Side-chain swaps in a minibinder against PTS lactose/cellobiose transporter subunit IIA

The surface covered by the binder was a largely helical face of the target, PTS lactose/cellobiose transporter subunit IIA, where leucines and phenylalanines lay alongside charged and polar residues. The binder, a 94-residue minibinder, met it with both strands and helices. Every structure and binding outcome described here was predicted by computation, and none was measured.

Target sequence: MEELEDSVVIQTALKIILAAGDARTKANEALDALADRNYSSAHELIGLARQHILKAHEAQTGIIQAEAAGEHFEPCLMFNHAQDTLMTIMSEVNFAERLIGLFEAFFNDGKIHEVK

Starting binder sequence: SDVEVEVEEEEQEGPIRVKARAVIAESGEVEIVADVVDEETGEEATVELEFEYEINPKQFLYLAAAMKHYLRIIIKILINAVKDDGLIDPLKNR

The two are predicted to dock like this:
């Protein structure tokens, strides 16, 4: 089935969805590490999640740049879904990272909301 | 019209009870408040977390659906912290 390479948009969408899923898995593992007060592990796992997001974002950008350079792609609902999924996972990773930072500061300094 | 989703979770382990609530606005604003009560000592504390997202309607619904999971994690963290005995005083002295 050599004609599958005609569907670079579908292949890219699959890559984005898989990388976003990997990022979510790492973010959830980071929150589990936070629950055990393993802050170093939690931050490392967030870093891994962001690496997966970066891969997905680079793949998305590649398609956008190819279209801007004149390459024609048929509309693809899977690619639109992949883009939305990526944005959602980026927000989830940002949320997880903020929780880790807040609780790490709280447990180390005894403060979580300092402003009075 | 401004659509908001309110999600809450509550757990108790021994004398430690935690109730966490999140309000997620379609505008992208998220506010989380967790109330911690030690029923043995009567001590109470509140933890607040706020931030804003740039989100579209799909992301809004997905985040709202996932929020119960995040609240359960927050509650587990807070219960474990109170059980370790060093954390109620910092939470309360605010």
């Amino acid at each position: 089935m050599e004609e599958l390479e005609d569907s670079v948009v579908i292949q890219t969408a699959l890559k984005i969805i898989l990388a976003a899923g990997d990022a979510r898995t790492k973010a959830n593992e980071a929150l589990d590490a936070l629950a055990d007060r393993n802050y170093s592990s939690a931050h490392e796992l967030i870093g891994l999640a962001r690496q997966h997001i970066l891969k997905a974002h680079e793949a998305q950008t590649g398609i956008i740049q190819a279209e801007a350079a004149g390459e024609h792609f048929e509309p693809c609902l899977m690619f639109n879904h992949a883009q939305d999924t990526l944005m959602t996972i980026m927000s989830e990773v940002n949320f997880a990272e903020r929780l880790i930072g807040l609780f790490e500061a709280f447990f180390n300094d005894g403060k979580i909301h300092e402003v009075k | 019209s401004d659509v908001e989703v309110e999600v809450e979770e509550e757990e108790q382990e021994g004398p430690i009870r935690v109730k966490a609530r999140a309000v997620i606005a379609e505008s992208g604003e998220v506010e989380i408040v967790a109330d911690v009560v030690d029923e043995e000592t009567g001590e109470e504390a509140t933890v607040e977390l706020e931030f804003e997202y740039e989100i579209n309607p799909k992301q809004f619904l997905y985040l709202a659906a996932a929020m119960k999971h995040y609240l359960r994690i927050i509650i587990k963290i807070l219960i474990n912290a109170v059980k370790d005995d060093g954390l109620i005083d910092p939470l309360k002295n605010r």

At the start, binder helix 1 ran from target Asp84 and Met87, past Phe95 and Leu99, to Ala35 and Arg37. Beside it, binder strand 4 lay against target Phe95, Arg98 and Leu102. A script chose the swaps, and each mutant was made from the running best and compared with it. Swap names always refer to binder positions.

1. Y53L replaced a tyrosine in the loop after strand 4. All told, this mutant was predicted to bind the target far more strongly. Binder Tyr53 had rested on target Ser91, whereas the leucine lay against target Phe95, a better match for a nonpolar side chain. The pose also shifted: binder Phe51 gained target Leu99 and Leu102, binder Leu49 moved from target Leu102 to Phe103, and binder Val47 left target Ile112. The gain probably reflected this broader reseating on hydrophobic surface. Y53L was carried forward.

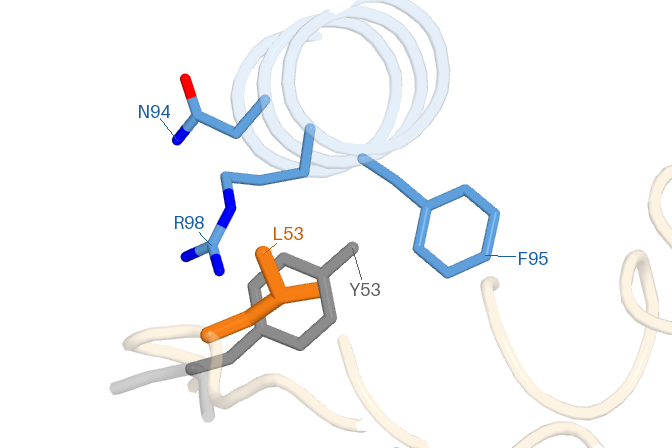
Y53L near target Asn94, Phe95 and Arg98, with the old binder laid onto the new pose, the old side chain gray, the new one orange and target residues blue. The close-ups each come from a single predicted structure, whose polar contacts are dashed; the discussion ignores those that don't recur across predictions.

2. R94E reversed the charge of the binder's last residue. Should this swap be made, the prediction ran, recognition of the target would continue essentially unaltered. Binder Arg94 had leaned on target Phe106, while the glutamate found no lasting partner. That contact, made from a terminal loop, apparently contributed little. The running best stayed as it was.

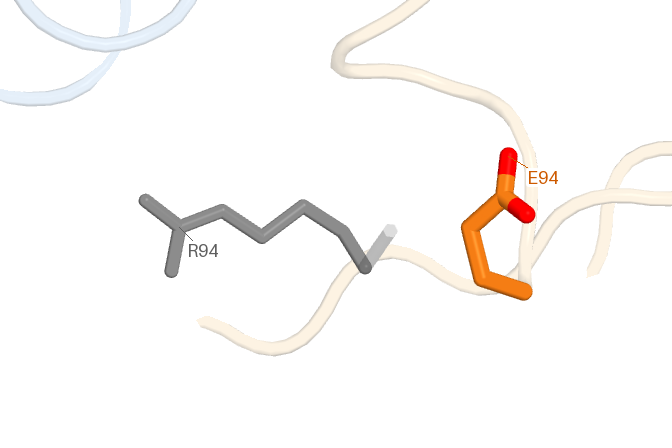
R94E, with the old binder laid onto the new pose and no target residue near enough to draw.

3. N93S, in helix 2, was modelled as a roughly affinity-neutral change for the complex. Neither asparagine nor serine kept in steady touch with the target. Elsewhere, binder Tyr62 lost its hydrogen bonds to target Arg24 and Glu92 and its packing against the latter, which suggested that these interactions were dispensable in this setting. The swap was not kept.

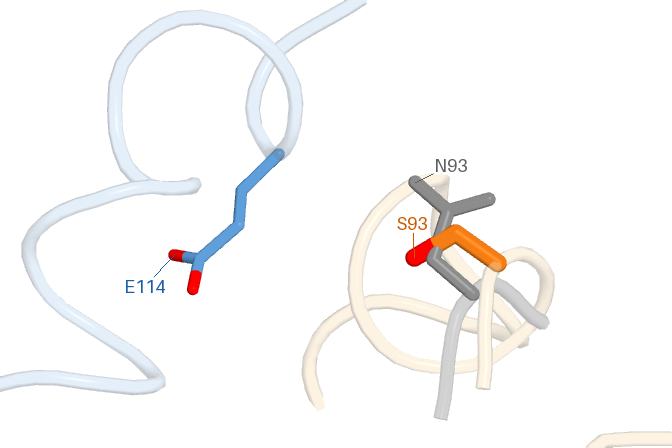
N93S, shown with target Glu114.

4. I74A shortened a side chain in helix 1, and predicted binding deteriorated sharply. Binder Ile74 had spanned target Leu99 and Phe103, but alanine reached only Phe103. The pose shifted, separating binder Val30, Leu49 and Phe51 from target Phe95, Phe103 and Leu99, respectively. New contacts, including a hydrogen bond from binder Tyr70 to target Glu92, did not compensate. The isoleucine's bulk seemed to help seat the binder, and it was retained.

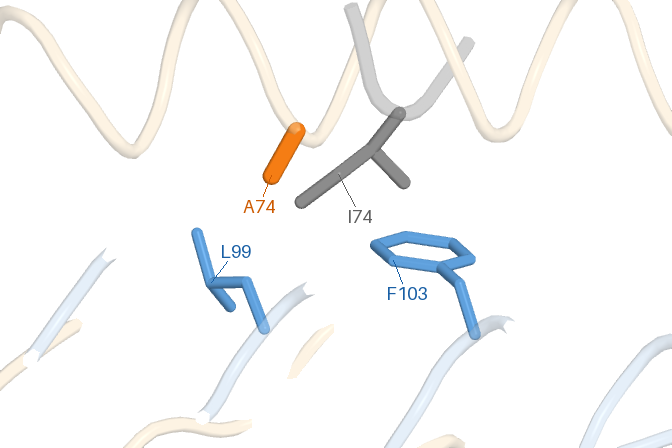
I74A beside target Leu99 and Phe103.

5. K76L exchanged a helix 1 lysine for leucine. For binding to the target, it was computed to be strongly detrimental. Binder Lys76 had lain against target Ala35, which leucine only grazed, and binder Asn80 lost its hydrogen bond to the backbone of that alanine. Lysine's long, flexible chain may have fitted this spot better than a shorter, branched one. The mutant was dropped.

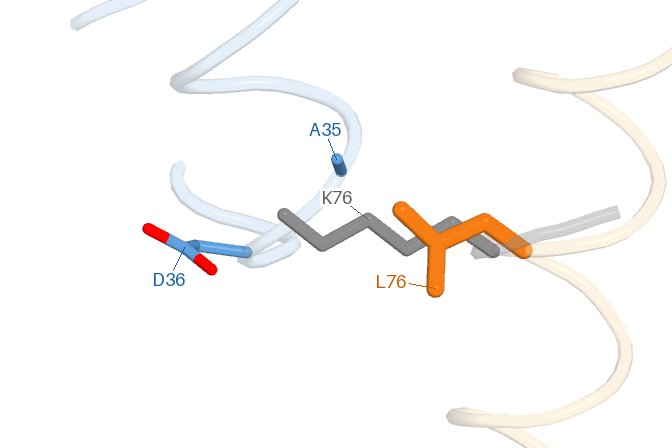
K76L beside target Ala35 and Asp36.

6. D84V removed an acidic group late in helix 1. All told, the mutant was predicted to bind far more weakly. Binder Asp84 had formed a salt bridge with target Arg37, whereas valine held no stable contact. The hydrogen bond from binder Asn80 to the backbone of target Ala35 also disappeared, although binder Leu49 gained target Leu102. Loss of the charge pair was the likeliest cause, and the aspartate stayed.

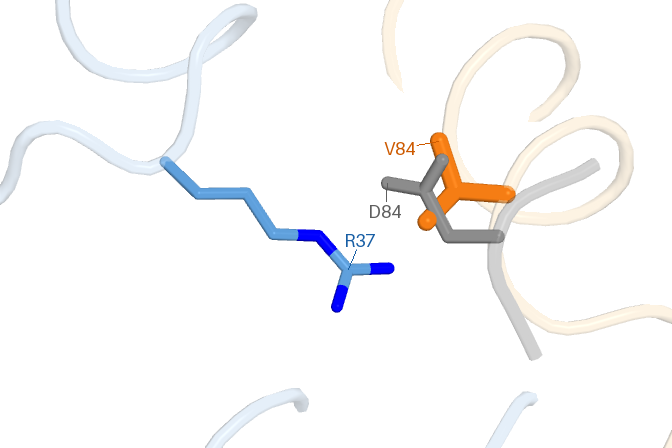
Binder swap D84V, shown with target Arg37.

7. L53F put an aromatic ring back in the loop after strand 4. With this swap, recognition of the target was expected to continue much as before. Phenylalanine rested on target Phe95, as leucine had. Binder Leu63 gained target Glu92 and Phe95, while binder Tyr62 let go of target Arg24 and Glu92. Since a ring was tolerated, the original tyrosine's disadvantage may have come from its hydroxyl rather than its size. The running best kept leucine.

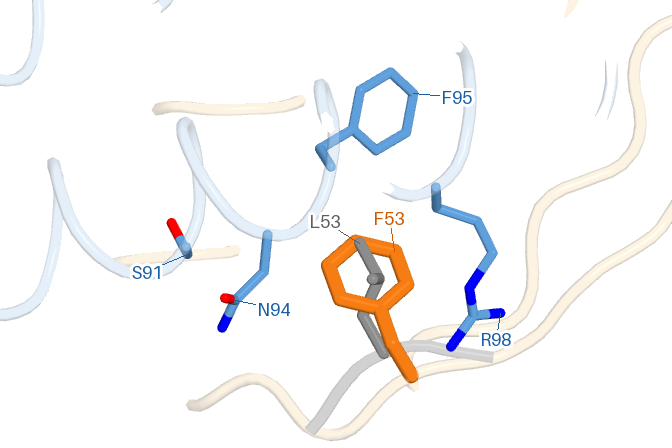
L53F among target Ser91, Asn94, Phe95 and Arg98.

8. I73L, which moved a side-chain branch in helix 1, was an affinity-reducing change in the modelled complex. Both isomers contacted target Leu31. However, the hydrogen bonds from binder Tyr62 to target Arg24 and from binder Asn80 to the backbone of target Ala35 were lost, while binder Leu63 gained target Phe95. Leucine's shape may have nudged the helix, though the local contact alone did not explain the decline. Isoleucine was retained.

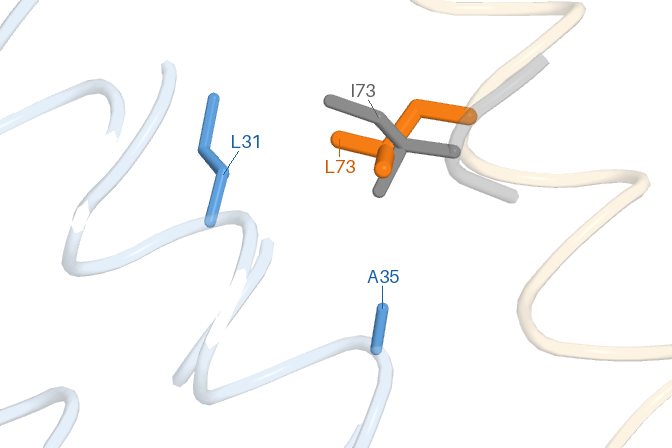
I73L beside target Leu31 and Ala35.

9. N56S altered the loop leading into helix 1, and computed binding deteriorated. Binder Asn56 had only brushed target Met87, and serine made no persistent contact. So small a difference did not account for the result, though an effect on loop conformation was possible. The swap was set aside.

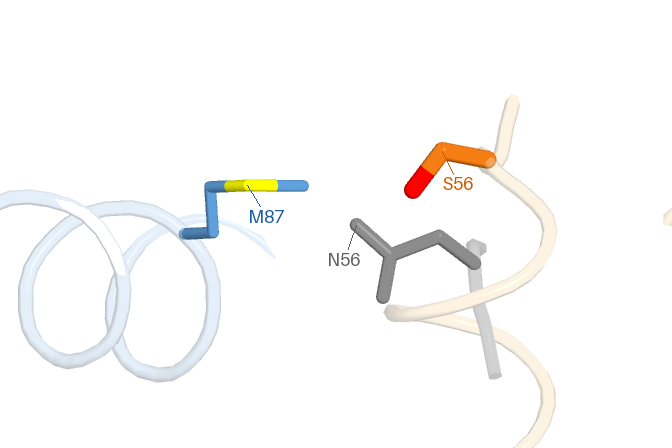
N56S, shown with target Met87.

10. Q59Y introduced a ring early in helix 1. For predicted binding, it was about neutral. Binder Gln59 had hydrogen-bonded to the backbone of target Met87 and touched both that residue and target Ser91. Tyrosine instead hydrogen-bonded to target Asp84 and lay against it and target Met87. Among other changes, binder His69 gained a hydrogen bond to target Asn28, and binder Val30 left target Phe95. Gains and losses seemed to cancel, and the running best stood.

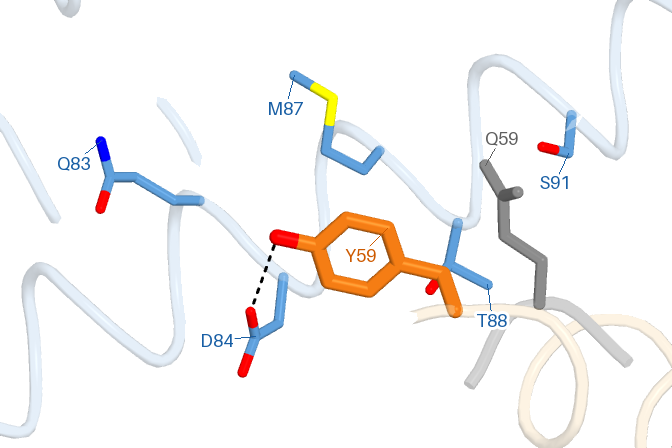
Q59Y among target Gln83, Asp84, Met87, Thr88 and Ser91.

11. I77V trimmed a helix 1 side chain by one carbon. All told, the mutant was predicted to bind the target more strongly. Valine kept the isoleucine's contacts with target Leu34, Ala35 and Phe103 but gave up target Phe107. Meanwhile, binder Ala81 reached target Arg37, and binder Leu63 reached target Phe95. The smaller residue, still branched and hydrophobic, may have let the helix settle closer. I77V joined Y53L in the running best.

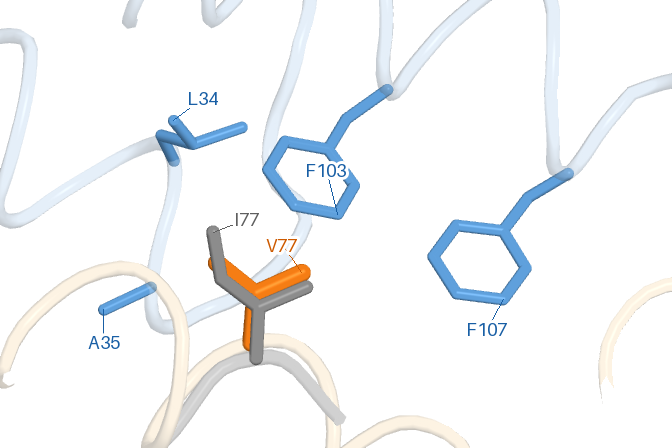
I77V among target Leu34, Ala35, Phe103 and Phe107.

12. L49E placed a charge on strand 4. Were this swap made, recognition of the target was expected to deteriorate severely. Binder Leu49 had sat against target Phe103, but the mutant could not be placed reliably on the target, so its contacts were unknown. A plausible reason was the cost of stripping water from a carboxylate to set it against nonpolar surface. Leucine remained.

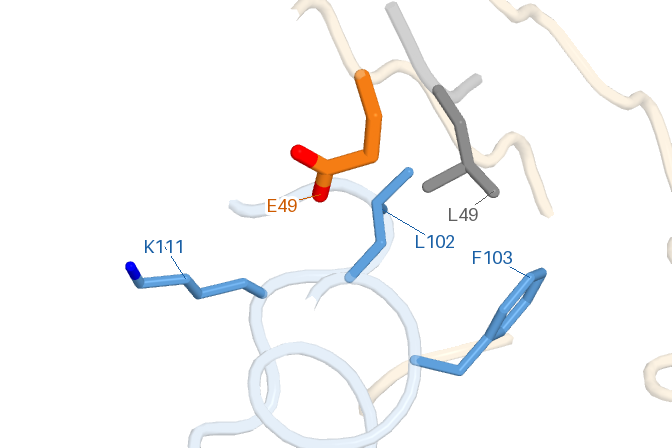
L49E, shown with target Leu102, Phe103 and Lys111.

13. A66R, a longer and positively charged residue in helix 1, was an affinity-enhancing change for the predicted complex. Binder Ala66 had made no consistent contact. Arginine reached target Glu92, lying against it and forming a salt bridge. The gain probably came from supplying both length and complementary charge at a previously idle position. A66R was carried forward with Y53L and I77V.

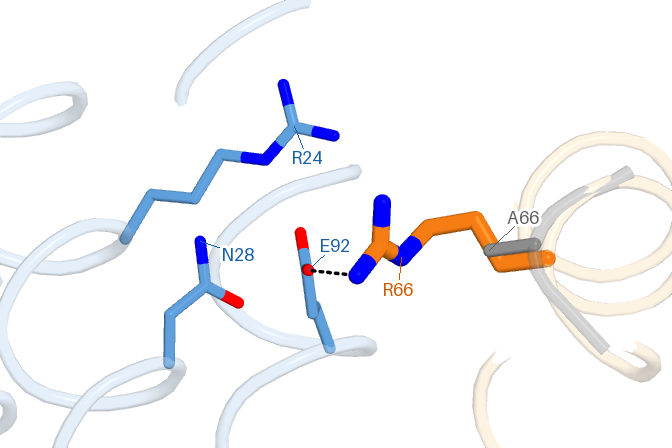
A66R near target Arg24, Asn28 and Glu92.

14. I74A was tried again, now in a helix 1 that carried I77V and A66R. Modelled binding after the swap deteriorated greatly. Binder Ile74 had pressed against target Leu99 and Phe103, while alanine scarcely reached Leu99. Binder Leu78 picked up target Phe103, but other contacts fell away, including the backbone hydrogen bond from binder Glu52 to target Arg98. The need for hydrophobic bulk thus appeared to hold in both backgrounds, and isoleucine stayed.

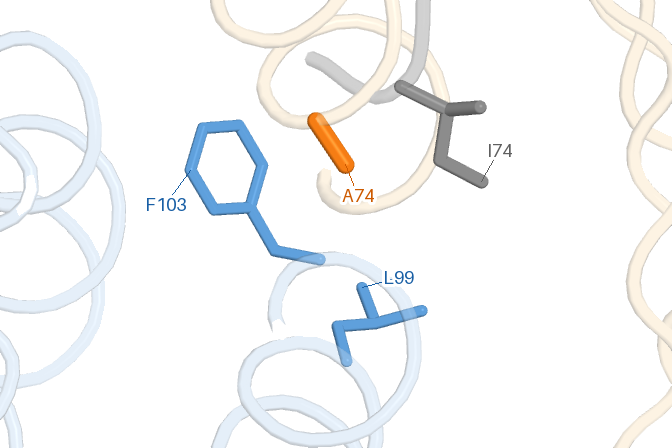
I74A in the later background, with target Leu99 and Phe103.

15. M67F exchanged a flexible helix 1 side chain for a ring. For binding to the target, it was predicted to be detrimental. Both residues touched target Phe95, but binder Val30, Phe51 and Leu53 lost target Phe95, Leu99 and Asn94, respectively. The rigid ring may have crowded neighbours that methionine could bend around. The mutant was not kept.

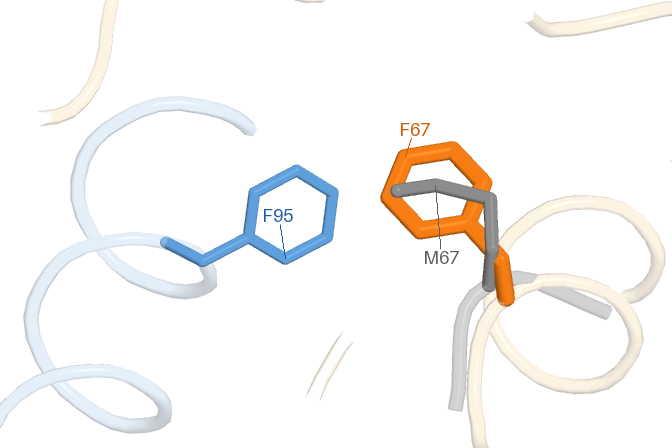
M67F beside target Phe95.

16. Y70E replaced an aromatic residue midway along helix 1 with an acid. All told, this mutant bound far more weakly in the prediction. Binder Tyr70 had bridged target Leu31 and Phe95, whereas glutamate kept only Phe95. Binder Leu53 also parted from target Asn94. The swap probably both removed a broad packing surface and put a charge in hydrophobic surroundings. Tyrosine was retained.

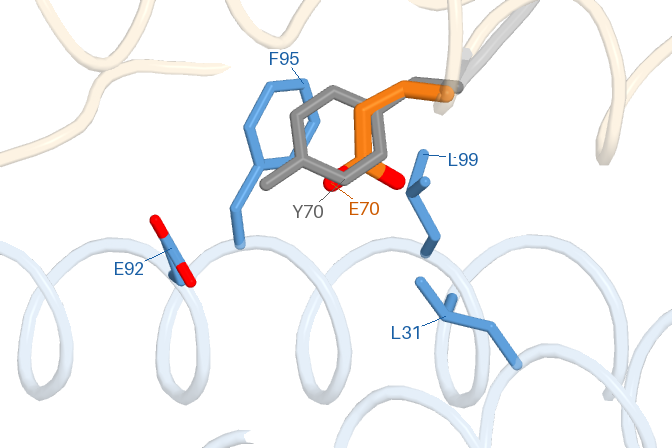
Y70E among target Leu31, Glu92, Phe95 and Leu99.

17. K76Y put a ring in place of a helix 1 lysine. With it, recognition of the target was expected to deteriorate. Like leucine earlier, tyrosine made only glancing contact with target Ala35, where lysine had rested. Target Phe107 gained binder Val77 but lost binder Leu91. Both replacements were consistent with a preference for lysine's flexibility or its charge, without distinguishing the two. The running best was unchanged.

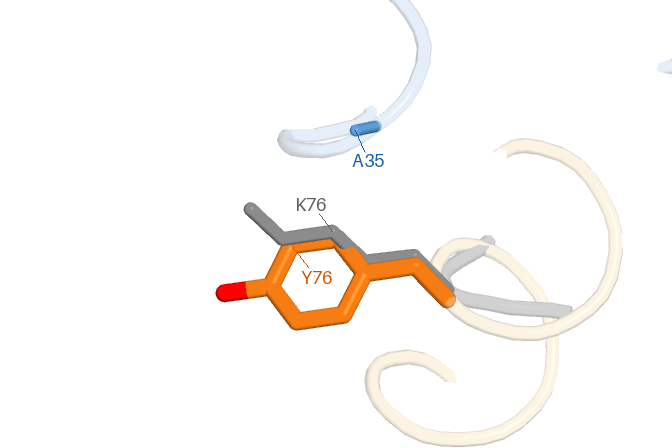
K76Y beside target Ala35.

The best design overall was mutant 13, which carried Y53L, I77V and A66R. It was predicted to bind far better than the start, and its interface was modelled with confidence.

Final binder sequence: SDVEVEVEEEEQEGPIRVKARAVIAESGEVEIVADVVDEETGEEATVELEFELEINPKQFLYLAARMKHYLRIIIKVLINAVKDDGLIDPLKNR

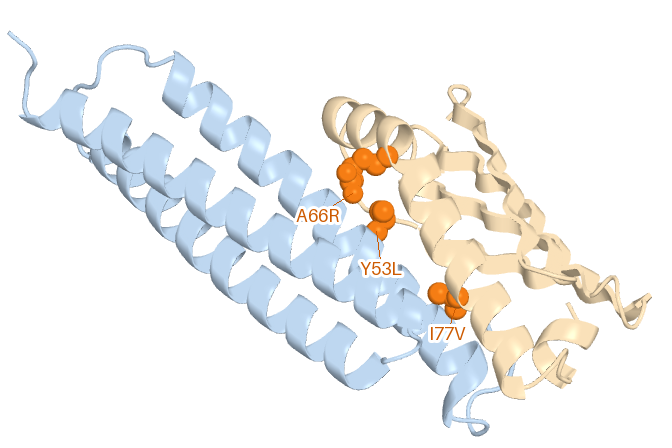
The whole final complex, with the target pale blue, the binder pale orange and the side chains that differ from the start as orange spheres.

The predictions favored a binder that covered target Leu31, Phe95, Leu99, Leu102 and Phe103 with well-fitted hydrophobic side chains. On the binder, this meant leucine at 49, leucine or phenylalanine at 53, tyrosine at 70 and isoleucine at 74, alongside Phe51, which was never varied. Shape mattered too: flexible methionine was preferred to phenylalanine at 67, isoleucine to leucine at 73, and the smaller valine to isoleucine at 77.

Around that core, the predictions favored complementary charges, with binder Arg66 facing target Glu92 and binder Asp84 facing target Arg37. They also favored binder Lys76 against target Ala35 and, for unclear reasons, binder Asn56. Binder positions 59, 93 and 94 each tolerated the one swap tried. The changes to avoid, by these predictions, were acids at binder positions 49 and 70, tyrosine at 53, alanine at 74, and uncharged, more hydrophobic replacements at 76 and 84.